# Binding an exposed strand of an ASCH domain

The binder covered a patch built around an exposed β-strand of its target, an ASCH domain-containing protein from Methylobacteriaceae. The strand offered backbone hydrogen bonds and two aromatic side chains, and beside it lay a helix bearing both positive and negative charges. All structures and effects on binding described here were computed, not measured.

Target sequence: MAGKDLYGVQAFILDRLGKLIQGRFWTCKNADEARKLAEGRVNGGYATGAAAFYRTGAGEFDEGEAVTIATYGQVPAGIVDALPF

Starting minibinder, 93 residues: SEEDQKLQEEIGDRLDVEDYYKKHGPQSEKEMVELIKKTAKKYGITVTKVEPDPKNPNYVAIYVQAGNNELLLIFDKKTGKVLAVMALDLLFQ

The binder's fourth strand ran along the target strand, with Leu83 and Val85 pairing with the backbone of target Phe25, and Val85 also with Thr27. On the binder's first helix, Gln5 and Glu9 rested against target Glu33 and Leu37, respectively. Binder Asp13 formed salt bridges with target Arg24 and Arg41, and binder Asp16 added another with Arg24.

## Binder loops at the rim

Round 1 tested Leu90→Met, in the loop after the fourth strand, and the mutation was expected to reduce affinity. Leucine had packed against target Thr27 and Cys28, whereas the methionine variant could not be placed reliably on the target. With no new contacts to compare, the cause remained unclear. Leu90 stayed.

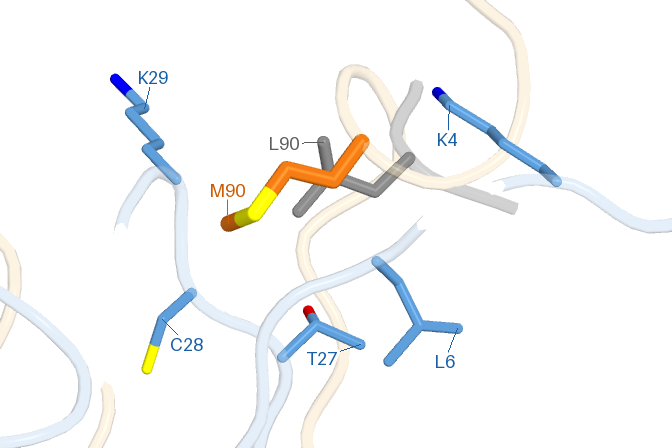
Leu90→Met near target Thr27, Cys28 and Lys29, with the old side chain in gray, the new one in orange and target residues in blue. Each close-up shows one of several predicted models, with close polar atoms joined by dashes; a bond that most other predictions lack is treated as absent in the text.

In round 2, Asn56→Arg was expected to enhance affinity and became part of the best design so far. The asparagine, in a binder loop, had made no lasting contact with the target. Arginine formed a hydrogen bond to the backbone of target Pro84, probably thanks to its longer reach, and binder Met86 gained packing against target Phe85.

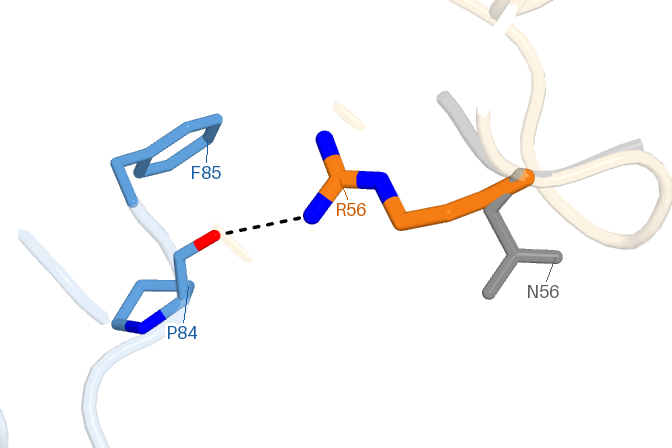
Asn56→Arg near target Pro84 and Phe85, with the old binder superimposed on the new pose.

Leu91→Tyr, in round 3, was expected to reduce affinity sharply and was dropped. This loop leucine had made a hydrophobic contact with target Leu6, and with tyrosine no dependable binding geometry emerged. A larger, rigid ring with a polar tip may have fitted poorly where the two aliphatic side chains had met.

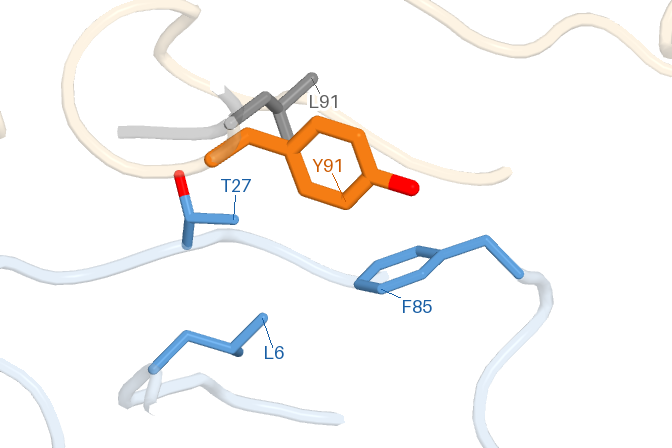
Leu91→Tyr with target Leu6, Thr27 and Phe85.

## The first helix and the paired strands

Round 4 introduced Gln8→His in the first helix, a mutation expected to enhance affinity and therefore kept. Glutamine had grazed target Trp26 and Thr27, while histidine only brushed Trp26. An imidazole ring could be a better neighbor for tryptophan than an amide, but such faint contacts did not explain the gain.

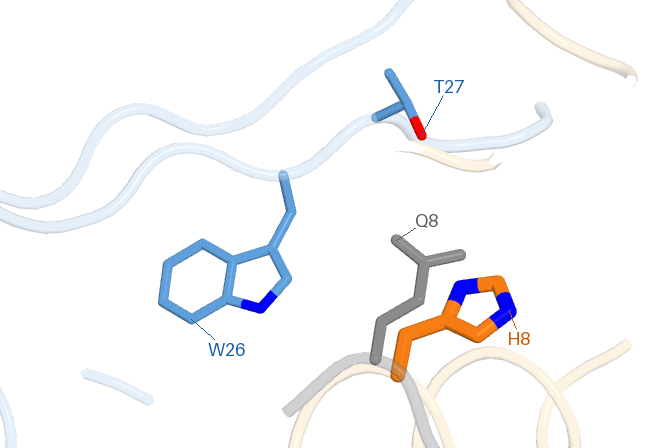
Gln8→His beside target Trp26 and Thr27.

The pair Gln5→Met/Val82→Ala followed in round 5 and was expected to enhance affinity. In the helix, Gln5 had by then only skimmed several target residues, whereas methionine settled its flexible, nonpolar chain against target Glu33. In the loop before the fourth strand, alanine gave up valine's packing on target Arg24 but retained the hydrogen bond from its own backbone. Binder His8 also gained hydrogen bonds with target Trp26 and Thr27, and binder Glu9 came to rest on target Arg41. Both mutations were carried forward, though neither could be credited alone.

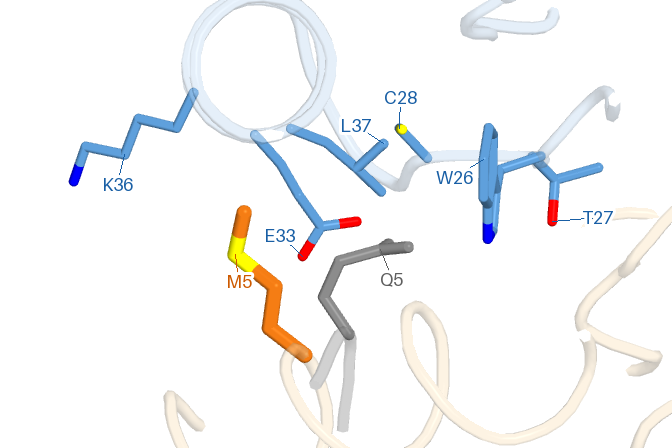
Gln5→Met with target Trp26, Cys28, Glu33 and Leu37.

Round 6 combined Arg56→Gly/Ala84→Leu, which was expected to reduce affinity greatly. Beforehand, loop residue Arg56 had lightly touched target Phe85, and Ala84 in the fourth strand had lain against target Phe25. The variant gave no trustworthy complex and was set aside. Leucine may have been too bulky for the space beside the ring, or glycine may have loosened the loop.

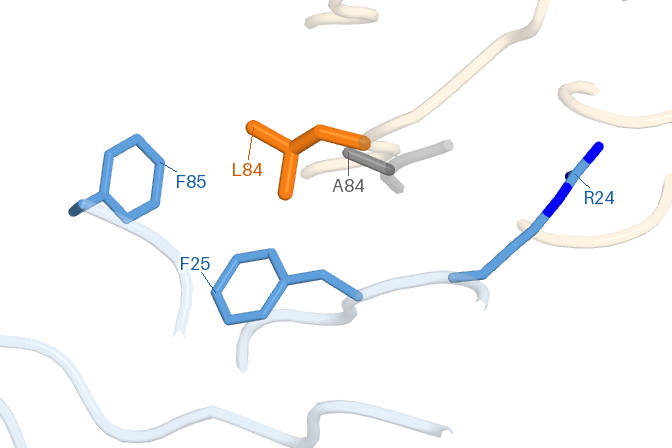
Ala84→Leu with target Arg24, Phe25 and Phe85.

Little change in affinity was expected from Lys81→Arg in round 7. The loop lysine had just reached target Ile21, and arginine made similarly glancing contacts with Ile13, Ile21 and Gln22. The exchange preserved the charge and added no firm interaction, which probably accounted for the result. The best design so far retained lysine.

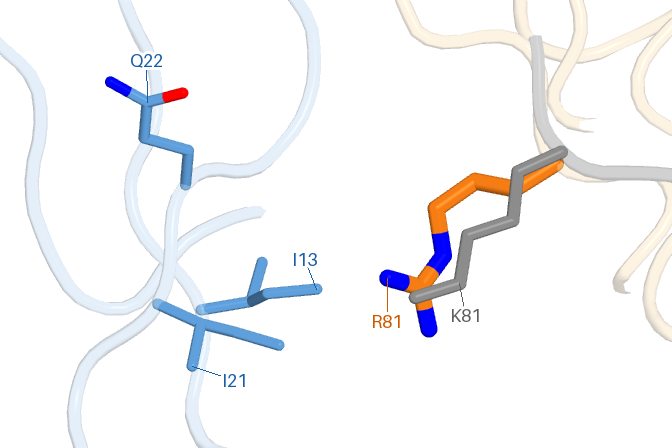
Lys81→Arg near target Ile13, Ile21 and Gln22.

In round 8, Gly12→Glu/Val85→Met was expected to reduce affinity by a wide margin, and neither mutation was kept. Gly12 in the helix had made only marginal contact with target Arg24. Val85 had packed against target Arg24 and Trp26 while its backbone paired with Phe25 and Thr27. No reliable arrangement was found for the variant. Glutamate may have lacked room despite the favorable charge nearby, or the strand may have needed valine's compact, β-branched shape.

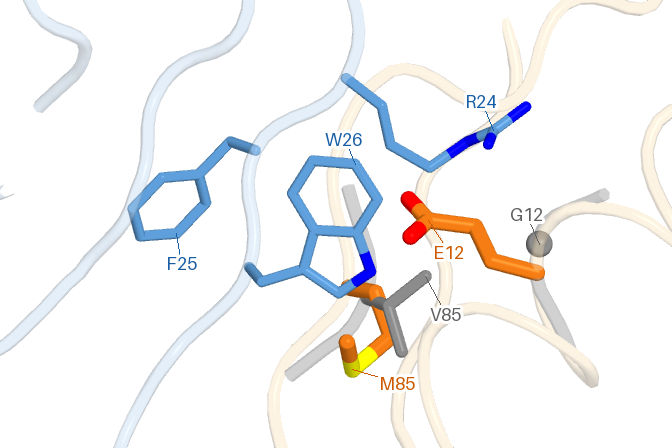
Gly12→Glu/Val85→Met near target Arg24, Phe25 and Trp26, with the variant overlaid on the earlier design's pose.

A large reduction in affinity was expected from round 9, Glu9→Gln/Leu83→Gln. Helix residue Glu9 had both packed against target Arg41 and formed a salt bridge with it, and Leu83 had shared backbone hydrogen bonding with target Phe25. The variant's placement was uncertain, and it was discarded. A neutral amide could not supply the salt bridge, while a polar side chain at position 83 might have unsettled the binder's strand. Either could have contributed.

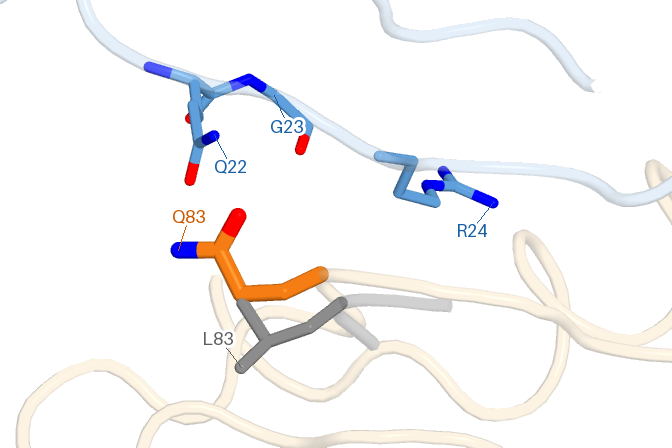
Leu83→Gln alongside target Gln22, Gly23 and Arg24.

## The binder's C-terminal tail

Round 10, Leu90→Glu, was expected to leave affinity about the same. Glutamate preserved leucine's packing against target Thr27, Cys28 and Lys29, and added hydrogen bonds to Thr27 and to the backbone of the other two. It also brought a negative charge close to target Glu33. That repulsion, with the cost of stripping water from a carboxylate, may have canceled the benefit. Leucine remained in place.

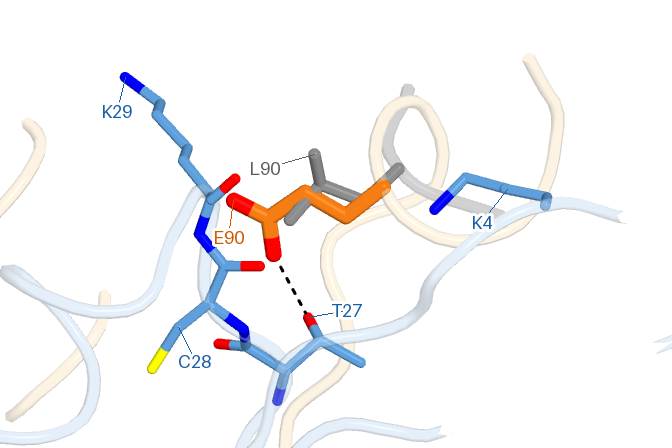
Leu90→Glu with target Lys4, Thr27, Cys28 and Lys29.

With Gln93→Asn in round 11, expected affinity was essentially unchanged. The binder's terminal glutamine had only brushed target Lys4, whereas the shorter asparagine formed a hydrogen bond to it through its backbone. A bond at an exposed, probably mobile chain end would compete with water and might be worth little. The mutation was not adopted.

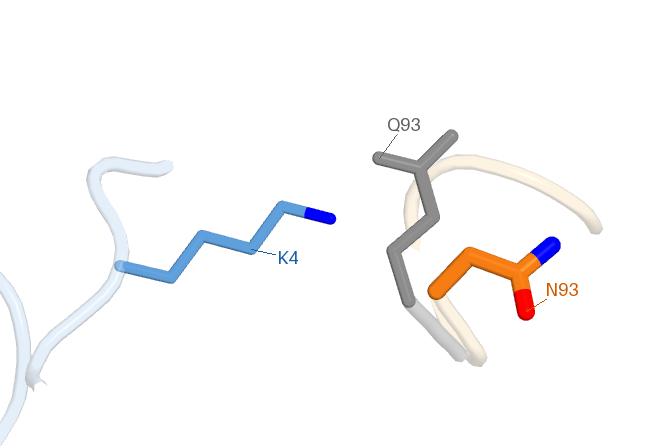
Gln93→Asn next to target Lys4.

## The helix face and the strand beside it

Round 12 paired two helix mutations, Met5→Arg/Gly12→Trp, together expected to reduce affinity severely. Met5 had rested on target Glu33, and Gly12 had sat at the edge of target Arg24. The variant could not be positioned with confidence and was rejected. Arginine could in principle have paired with Glu33, so crowding by tryptophan was a plausible cause, although position 12 was not changed by itself.

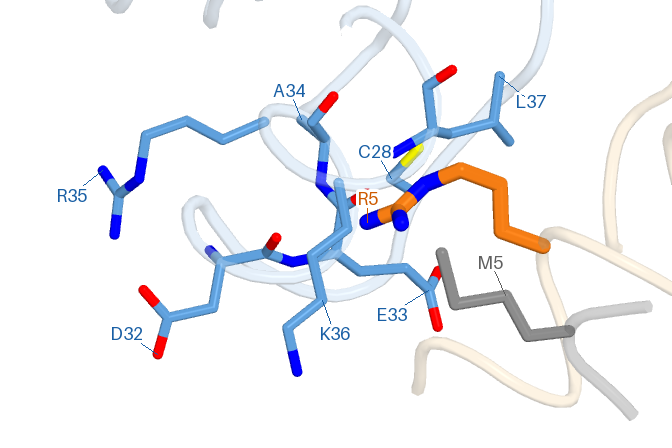
Met5→Arg near target Glu33, Lys36 and Leu37, with the variant superimposed on the earlier design's pose.

Met5→Ile, in round 13, was expected neither to enhance nor to reduce affinity appreciably. The shorter, branched isoleucine made only slight contact with target Glu33, where methionine had packed. Close packing there thus appeared dispensable, at least between these two hydrophobic residues. The best design so far kept Met5.

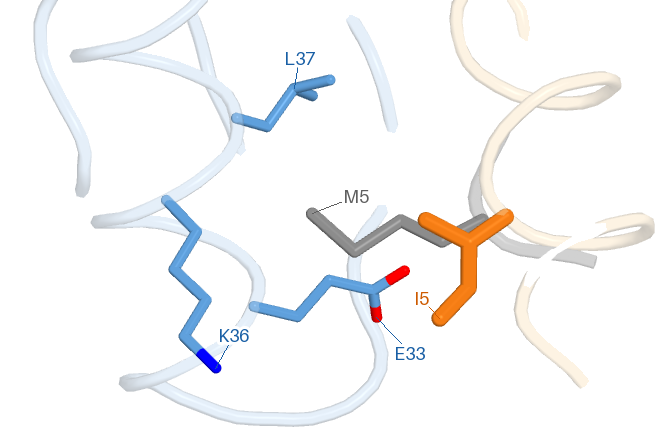
Met5→Ile with target Glu33, Lys36 and Leu37.

In round 14, His8→Gln/Val60→Leu was expected to reduce affinity markedly and was not retained. Like histidine, glutamine bonded through its backbone to target Trp26 and through its side chain to the backbone of target Thr27. It added another hydrogen bond to Thr27 but lost the packing against Trp26. Position 60, in the binder's second strand, had no stable target contact with either side chain. The lost ring contact fitted the preference for histidine in round 4, but leucine might also have disturbed the binder's fold.

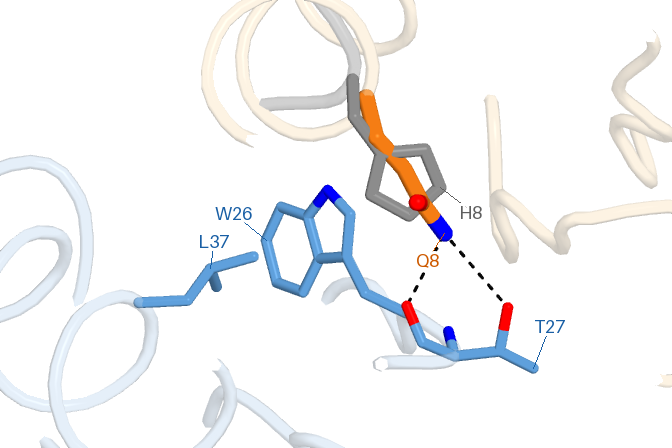
His8→Gln with target Trp26, Thr27 and Leu37.

Round 15 made the single mutation Val85→Lys, for which a steep reduction in affinity was expected. Valine had sat in the middle of the strand pairing, against target Arg24 and Trp26, and the lysine variant yielded no convincing complex. Lysine probably sacrificed compact hydrophobic packing while bringing a positive charge toward the arginine. Valine stayed, and here the loss could be assigned to position 85 alone.

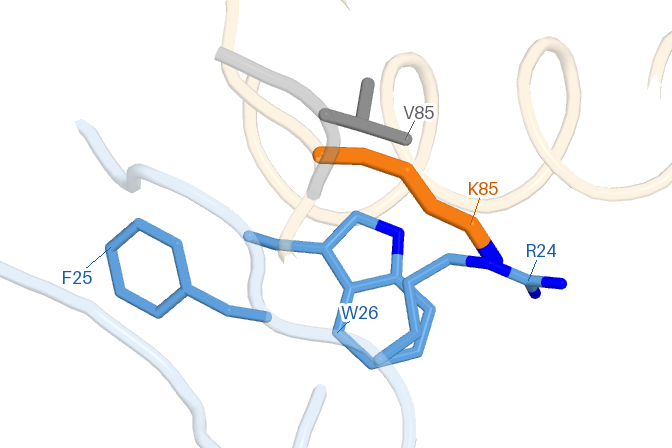
Val85→Lys near target Arg24, Phe25 and Trp26, with the variant placed on the earlier design's pose.

Asp13→Trp/Ala87→Leu, in round 16, was expected to reduce affinity strongly. From the helix, Asp13 had bridged target Arg24 and Arg41, while the backbone of strand residue Ala87 had bonded to target Thr27. No credible binding mode emerged, and both mutations were dropped. Losing the carboxylate between two arginines was a likely cost, though extra bulk at either position could also have interfered.

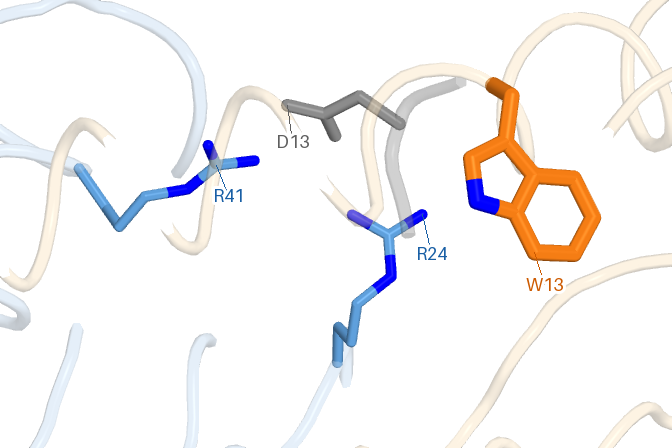
Asp13→Trp near target Arg24 and Arg41, with the variant overlaid on the earlier design's pose.

## The interface as a whole

The best design overall came from round 5 and carried Gln5→Met/Gln8→His/Asn56→Arg/Val82→Ala. Together these mutations were expected to enhance affinity greatly over the start, and the interface was predicted with confidence.

Final sequence: SEEDMKLHEEIGDRLDVEDYYKKHGPQSEKEMVELIKKTAKKYGITVTKVEPDPKRPNYVAIYVQAGNNELLLIFDKKTGKALAVMALDLLFQ

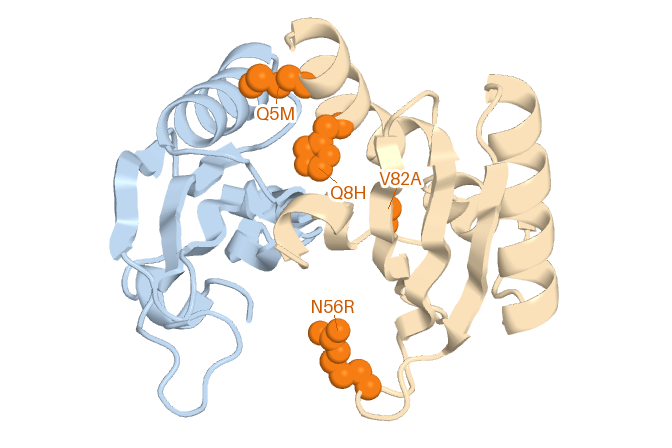
The final complex, with the target in pale blue, the binder in pale orange and side chains that differ from the start as orange spheres.

The predictions favored a binder whose residues 82 to 87 used their backbone to hydrogen-bond along target Arg24 to Thr27. Nonpolar side chains lined this pairing: small Ala84 against target Phe25, compact Val85 against Arg24 and Trp26, and Met86 against Phe25 and Thr27. Beside them, the binder's acidic Glu9, Asp13 and Asp16 met target Arg24 and Arg41, and its His8 laid a ring against target Trp26. At the binder's rim, arginine was preferred to asparagine at position 56, either methionine or isoleucine served at 5, and positions 81 and 93 accepted conservative exchanges.

The predictions disfavored lysine at binder position 85, tyrosine at 91 and methionine at 90, where leucine and glutamate both served. Less directly, because the evidence came from paired mutations, they argued against adding bulk at Gly12, Ala84 or Ala87, and against removing the negative charges that faced the target's arginines.